Q: A leucine lies exposed near a pair of lysines on one helix of the target, UPF0178 protein Bcer98_3021 from Bacillus cytotoxicus, and a 91-residue minibinder is modelled across it.

The target sequence is: MQNISKILVDADACPVKDEIVQIGTKFHVEILFVASYAHRSRKQQGNWIYVDSEQDEVDFYIYKHAKATDLVITQDMGLAGLLVKKGVYVLSPRGKFVTDEQMDTILYSRYVSAKLRRQGTYTKGPKSFSKQDRQSFLTSLEKILSNYKGIL

The starting binder is: MEVLDKLARYALKNAFYLEGDFFEILMTIMFAVEEGEEPPEEDLQELLSILKGRKEFLENEIEEDGSNTEELEEALENLKEIIEEYKEAIS

The predicted pose of the binder on its target:
Amino acid sequence: MQNISKILVDADACPVKDEIVQIGTKFHVEILFVASYAHRSRKQQGNWIYVDSEQDEVDFYIYKHAKATDLVITQDMGLAGLLVKKGVYVLSPRGKFVTDEQMDTILYSRYVSAKLRRQGTYTKGPKSFSKQDRQSFLTSLEKILSNYKGIL
Amino acid sequence: MEVLDKLARYALKNAFYLEGDFFEILMTIMFAVEEGEEPPEEDLQELLSILKGRKEFLENEIEEDGSNTEELEEALENLKEIIEEYKEAIS
């Protein structure tokens, strides 16, 4: 069985929730949004799981419940690092598929940036989330789900 | 083993102070425990060696940077606590 069993979403500050619902529904994949109680809202589509608002509780929940047949959507690279080692598929909200091969480079780059900031050297922060990022995400998510449904 | 969950939580918070070999060996050990198996002694000792190396790394970074080191100091103190708990758990 090579189908994606479910999509777990790190939903605190996720900019593509509507897109996830749209594409996941199209491919009939279960979607679970994981958020802290601090981000609870009355008008929410999909299945939501709320965890305590303590630090990293959303990420820890996803880490513990994700299986190798699942796809996780997150921008947190600590979570991504643990998940790729579990064999879990990871897609960023900007449409980048995260692989084990990429993790050392990603972590080193973030370490260098943090060190430079401590030493007073300016580094650019991440760019604002753009329409291009949204389109890249849609394309990537659809491609991943199509491949696991025997399309592509 | 509760300490493995603490290591995972540490990794979630402090990932860029850790190397790929940490993630690899932690998952190897956790898979063994999940299967109800005793993790190989060699793997348990390798993780301890990696943790001690990361402790020394953070100590050196704090000394080298000299200022704006509050985040590094927190990561180091948390790591020291986890190392002691891990040593107890594998003894």
């Amino acid at each position: 069985m090579q189908n994606i069993s479910k999509i777990l979403v790190d939903a605190d500050a996720c900019p593509v929730k509507d897109e996830i619902v749209q594409i996941g529904t199209k491919f009939h994949v279960e979607i679970l949004f994981v958020a802290s109680y601090a981000h609870r809202s009355r008008k929410q589509q999909g299945n939501w799981i709320y965890v305590d608002s303590e630090q990293d509780e959303v990420d820890f929940y996803i880490y513990k419940h994700a299986k190798a047949t699942d796809l996780v959507i997150t921008q947190d690279m600590g979570l991504a690092g643990l998940l790729v080692k579990k064999g879990v598929y990871v897609l960023s909200p900007r449409g980048k598929f995260v692989t084990d091969e990429q993790m050392d480079t990603i972590l080193y780059s973030r370490y260098v940036s943090a060190k430079l900031r401590r030493q007073g050297t300016y580094t650019k922060g991440p760019k604002s989330f753009s329409k291009q990022d949204r389109q890249s995400f849609l394309t990537s998510l659809e491609k991943i789900l199509s491949n696991y449904k025997g399309i592509l | 083993m509760e300490v493995l969950d603490k290591l995972a939580r540490y990794a979630l918070k402090n990932a860029f102070y850790l190397e790929g070999d940490f993630f690899e060996i932690l998952m190897t050990i956790m898979f063994a425990v999940e299967e109800g198996e005793e993790p190989p002694e060699e793997d348990l000792q390798e993780l301890l060696s990696i943790l001690k190396g990361r402790k020394e790394f953070l100590e050196n970074e704090i000394e080298e940077d000299g200022s704006n080191t509050e985040e590094l100091e927190e990561a180091l103190e948390n790591l020291k606590e986890i190392i002691e708990e891990y040593k107890e758990a594998i003894s």

How do they meet?

A: Binder helices 1 and 2 cover that leucine, L82, and the target's F60, Y63, K85 and K86. Helix 3 and the following loop reach the target's Y111, K115 and R118. All structures and outcomes here are computed predictions, with none measured by experiment. Each mutant is made from the incumbent, the best design so far, and compared with it.

Q: What do L12I, K13R and S67G do together?

A: This mutant is a far better predicted binder and becomes the incumbent. On helix 1, I12 keeps the leucine's contacts with target D59, F60, L79 and L82 and adds D56. R13 still lies against target Q55 and gains a salt bridge to D56. Loop position 67 only grazes target R118 either way, while binder E64 and N68 lose their links to target K115 and R118. Engaging the acidic D56 plausibly helps, but no single mutation can take the credit.

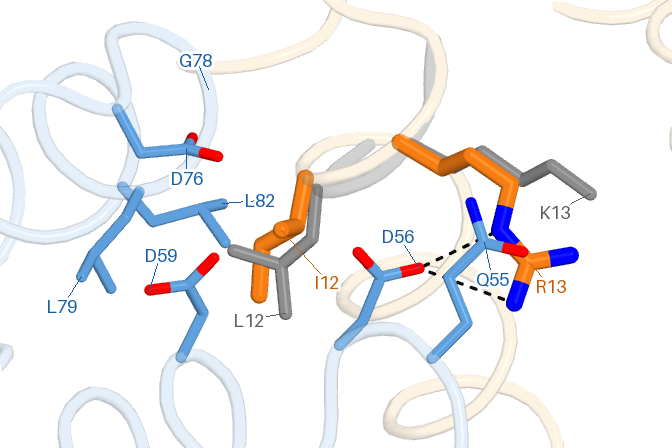
L12I and K13R, with old side chains gray, new ones orange, and target residues including Q55, D56, D59 and L82 blue. Each close-up shows one of several predicted models, with close polar atoms joined by dashes; the text counts only contacts that most of the models share.

Q: What about M27Y, F31E and D65M?

A: The mutant scores about level, so the incumbent stays. On helix 2, Y27 keeps target K85 and K86 but loses Y63, and E31 gives up the phenylalanine's contact with K86. In the loop, M65 trades a salt bridge to target R118 for packing against R118 and Q119. Gains and losses may offset each other.

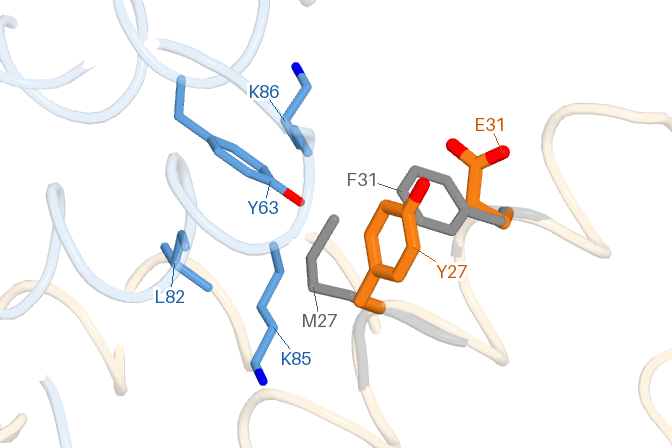
M27Y and F31E beside target Y63, L82, K85 and K86.

Q: How do F23L and L72Q fare?

A: They are predicted to bind far worse and are dropped. The F23 ring on helix 2 spans target G81, L82, K85 and L107, whereas leucine reaches only G81. On helix 4, Q72 rests against target R118 as the leucine does. The missing ring is the likelier cause, though the pair is not separated.

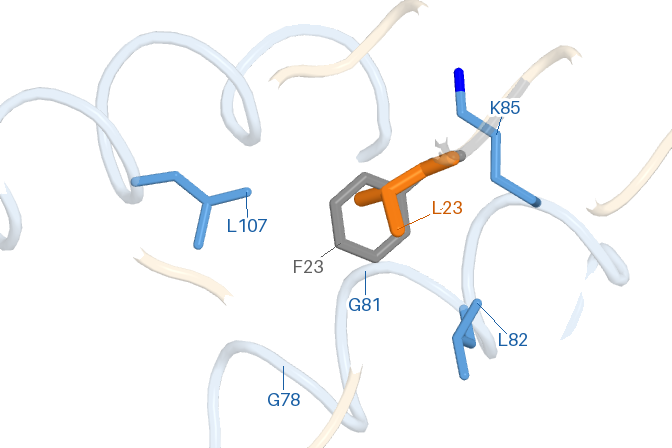
F23L among target G78, G81, L82, K85 and L107.

Q: And A8V with L26G?

A: That mutant scores slightly below the incumbent. V8 on helix 1 adds target F60 to the alanine's contact with Y63, while G26 on helix 2 loses a faint touch on target L82. Binder M27 also leaves target K86, and binder M30 leaves Y63. Glycine may loosen the helix, but the valine could contribute too.

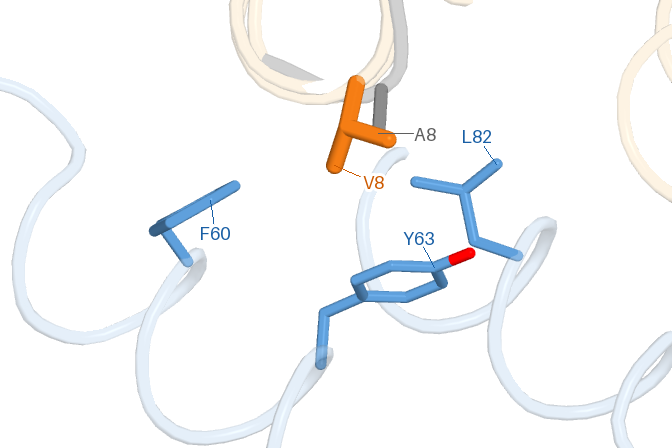
A8V near target F60, Y63 and L82.

Q: What happens with R9I and M27V?

A: The result is a far poorer predicted binder. On helix 1, I9 touches target D56 and F60 but cannot replace the arginine's salt bridge to E57. V27 keeps target K85 and K86 yet falls short of Y63. Both mutations put a short, branched side chain in place of a long, flexible one, and either could be costly.

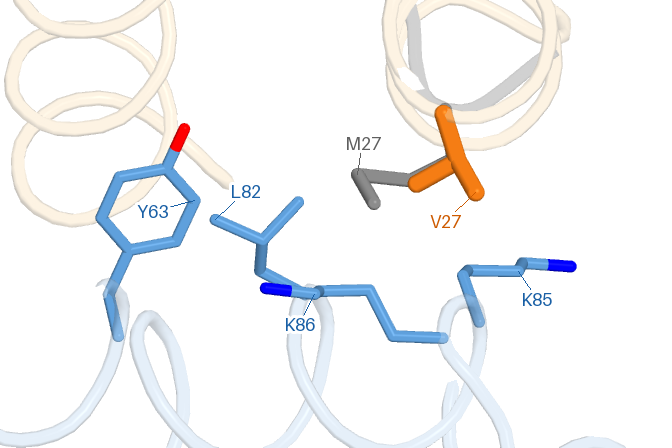
M27V with target Y63, L82, K85 and K86.

Q: What does F23T do alone?

A: It scores plainly below the incumbent. Threonine retains target K85 but loses G81, L82 and L107, and binder E24 loses its salt bridge to K85. Here position 23 is isolated, and the inference is that a small polar side chain cannot cover this largely nonpolar patch.

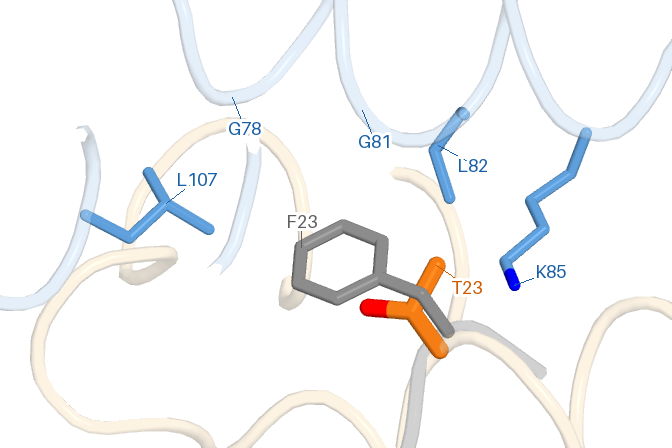
F23T facing target G81, L82, K85 and L107.

Q: How about F16D and G20A?

A: This mutant is predicted to bind better, and both mutations carry forward. In the binder loop, F16 lies against target R110, Y111 and A114. D16 gives up Y111 but adds a salt bridge to R110, so an acid seems to suit this basic stretch. At position 20 on helix 2, glycine brushes target D104, and alanine brushes L107 as well. This pair alone cannot apportion the gain.

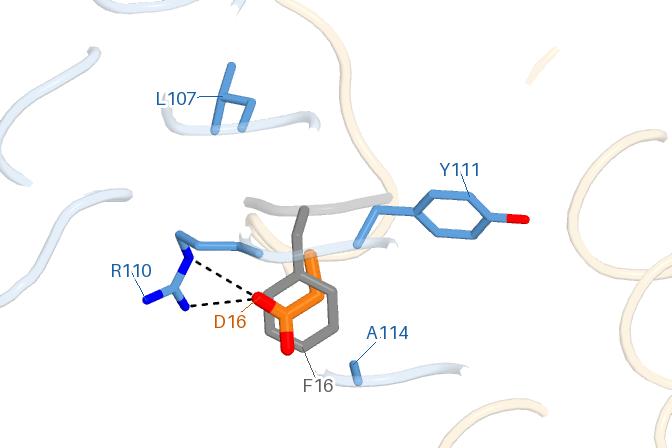
F16D beside target L107, R110, Y111 and A114.

Q: What comes of F23Y?

A: It gives a slightly better predicted binder, the new incumbent. Tyrosine keeps the ring's contacts with target G78, G81, L82 and L107, though K85 drops away in this model. Glycines leave room on a helix surface, which may be why a broad, flat ring suits this spot. The contacts do not show what the hydroxyl adds.

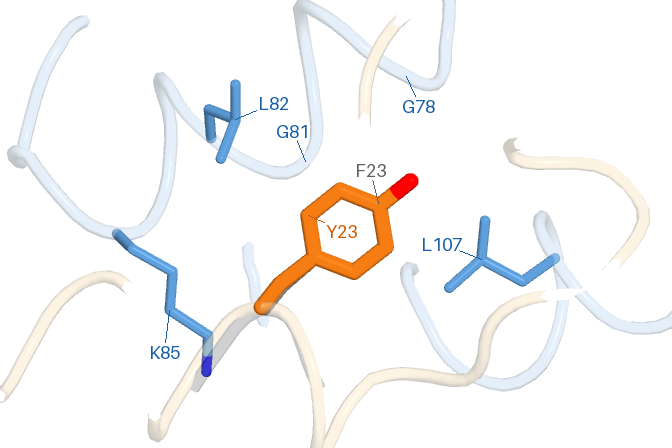
F23Y among target G78, G81, L82, K85 and L107.

Q: And F31L?

A: The prediction hardly moves, and F31 stays. In this incumbent the phenylalanine has no lasting contact with the target, and leucine only skims target K85 and K86. Binder D16 gains a salt bridge to target R117 without evident benefit.

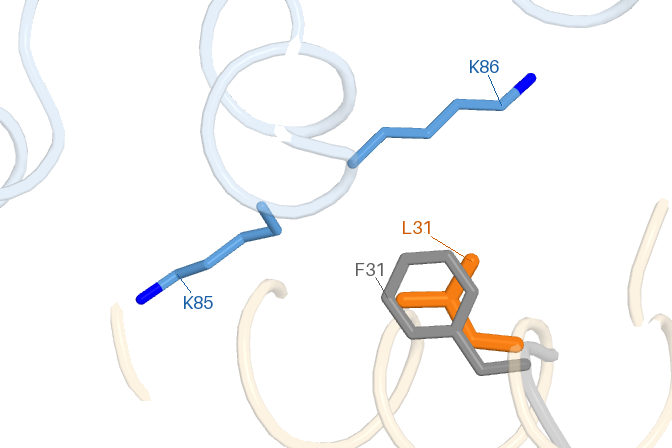
F31L near target K85 and K86.

Q: What if A20G accompanies F31L?

A: The mutant scores on a par with the incumbent and is not kept. G20 loses the alanine's light touch on target M103 while staying near D104 and L107, and L31 again skims the target lysines. Both side chains appear peripheral.

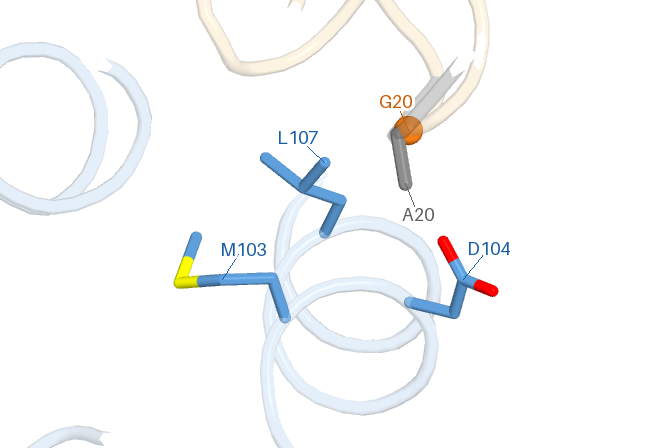
A20G beside target M103, D104 and L107.

Q: And A20G by itself?

A: Predicted binding is about the same, so A20 stays. Glycine replaces the alanine's faint contacts with a backbone hydrogen bond to target D104, while binder Y23 loses target G78. Since undoing G20A costs so little, F16D probably accounts for the gain those mutations make together.

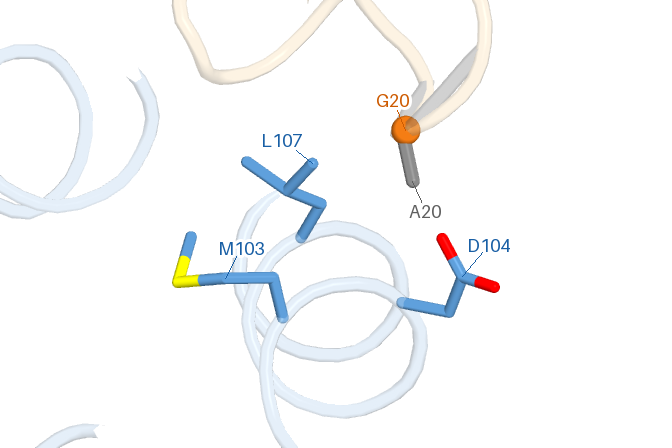
A20G with target M103, D104 and L107.

Q: What does E19T change?

A: It scores about even, leaving the incumbent in place. Glutamate and threonine at this loop position both make only glancing contact with target L107, so there seems to be little at stake.

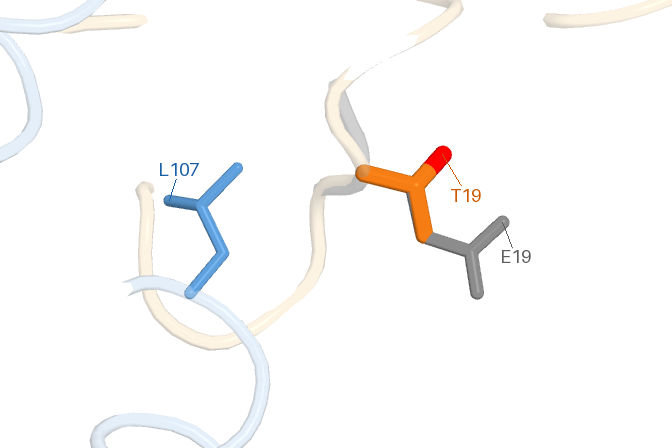
E19T next to target L107.

Q: How do Y23F, E24D and M30V turn out?

A: Together they make a poorer predicted binder. F23 covers the tyrosine's patch plus target K85. The shorter D24 keeps the salt bridge to K85 but sits near target D100, a like charge. V30, also on helix 2, largely withdraws from target Y63. Elsewhere, binder A11 loses target L82, and target Y111 loses its packing with binder F57 and its hydrogen bond to binder E61. Reversing F23Y may explain some of the drop, but the blame cannot be divided.

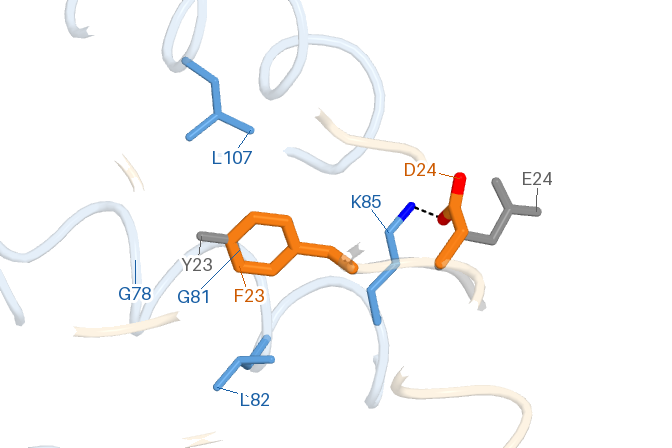
Y23F and E24D against target G81, L82, K85 and L107.

Q: What about R9N, Y17Q and L72E?

A: This mutant scores far below the incumbent. No reliable placement on the target emerges, so its new contacts cannot be described. In the incumbent, R9 pairs with target E57 and leans on F60, loop residue Y17 hydrogen-bonds to target R118, and L72 packs against that same arginine. Both mutants that replace R9 fare very badly, which suggests it matters, although each carries other mutations.

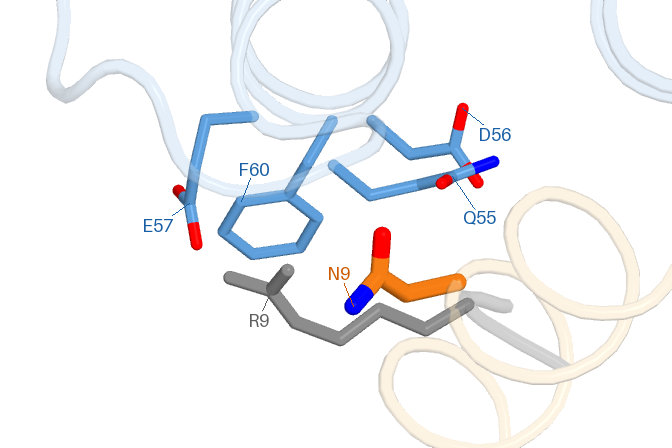
R9N with target Q55, D56, E57 and F60.

Q: What is the effect of N68D?

A: It is predicted to bind about as well, and N68 is retained. Aspartate in this loop loses the hydrogen bond between its backbone and that of target R118, while binder D65 gains packing on R118. An extra acid that scarcely reaches the arginine seems to offer no advantage.

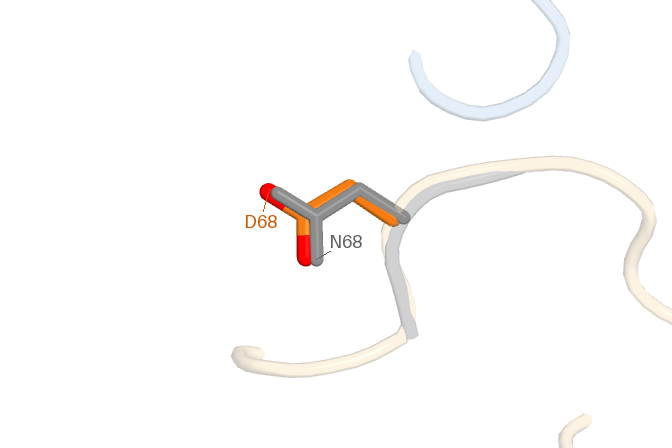
N68D, with no target residue close enough to be drawn.

Q: And A20G with M30V?

A: The mutant scores slightly above the incumbent and replaces it. G20 loses a faint contact with target M103, and V30 only grazes target Y63, where methionine packs against it. Binder Y23 also loses target G78, and binder E24 sits near the acidic target D100. These contacts do not explain the gain. Because A20G alone is neutral, M30V or the combination is the likely source.

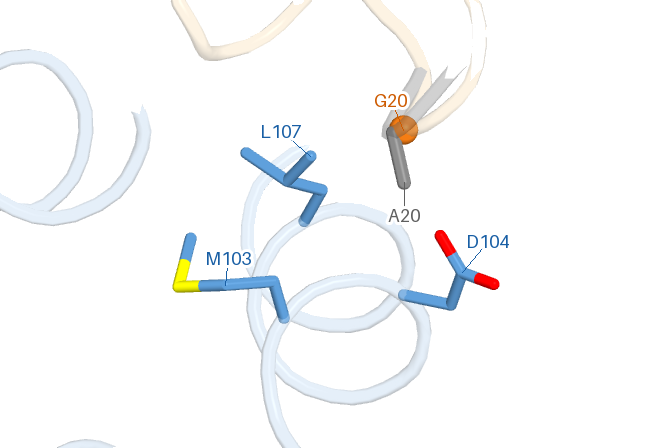
A20G near target M103, D104 and L107.

Q: Which design is best overall?

A: That one, a far better predicted binder than the start, with a confidently modelled interface. It carries L12I, K13R, F16D, F23Y, M30V and S67G, with position 20 back at glycine.

Its sequence is: MEVLDKLARYAIRNADYLEGDFYEILMTIVFAVEEGEEPPEEDLQELLSILKGRKEFLENEIEEDGGNTEELEEALENLKEIIEEYKEAIS

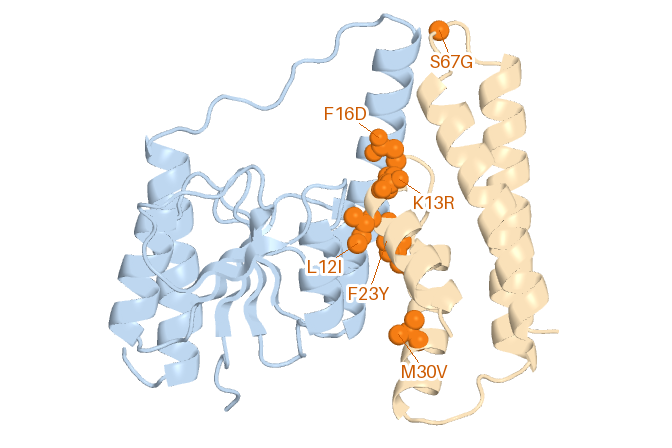
The whole final complex, with the target pale blue, the binder pale orange and side chains that differ from the start as orange spheres.

Q: So what does this target want from a binder?

A: The predictions favor an aromatic ring at binder position 23, tyrosine slightly more than phenylalanine, over target G81, L82 and L107. On helix 1 they favor a nonpolar I12 reaching target L82, flanked by R9 and R13 facing the acidic stretch around target D56 and E57, though that evidence comes from combined mutations. At binder position 16 they favor an acid that can pair with target R110.

The best model also keeps binder M27 stretched between target Y63 and K86, binder E24 paired with target K85, and binder F57, E61 and L72 along target Y111 and R118. None of these is tested alone. Binder positions 19, 20, 31 and 68 tolerate the substitutions tried, and position 30 accepts valine.

The clearest thing to avoid is a smaller, nonaromatic side chain at binder position 23. Less certainly, the predictions disfavor giving up R9, shortening M27 or making L72 polar.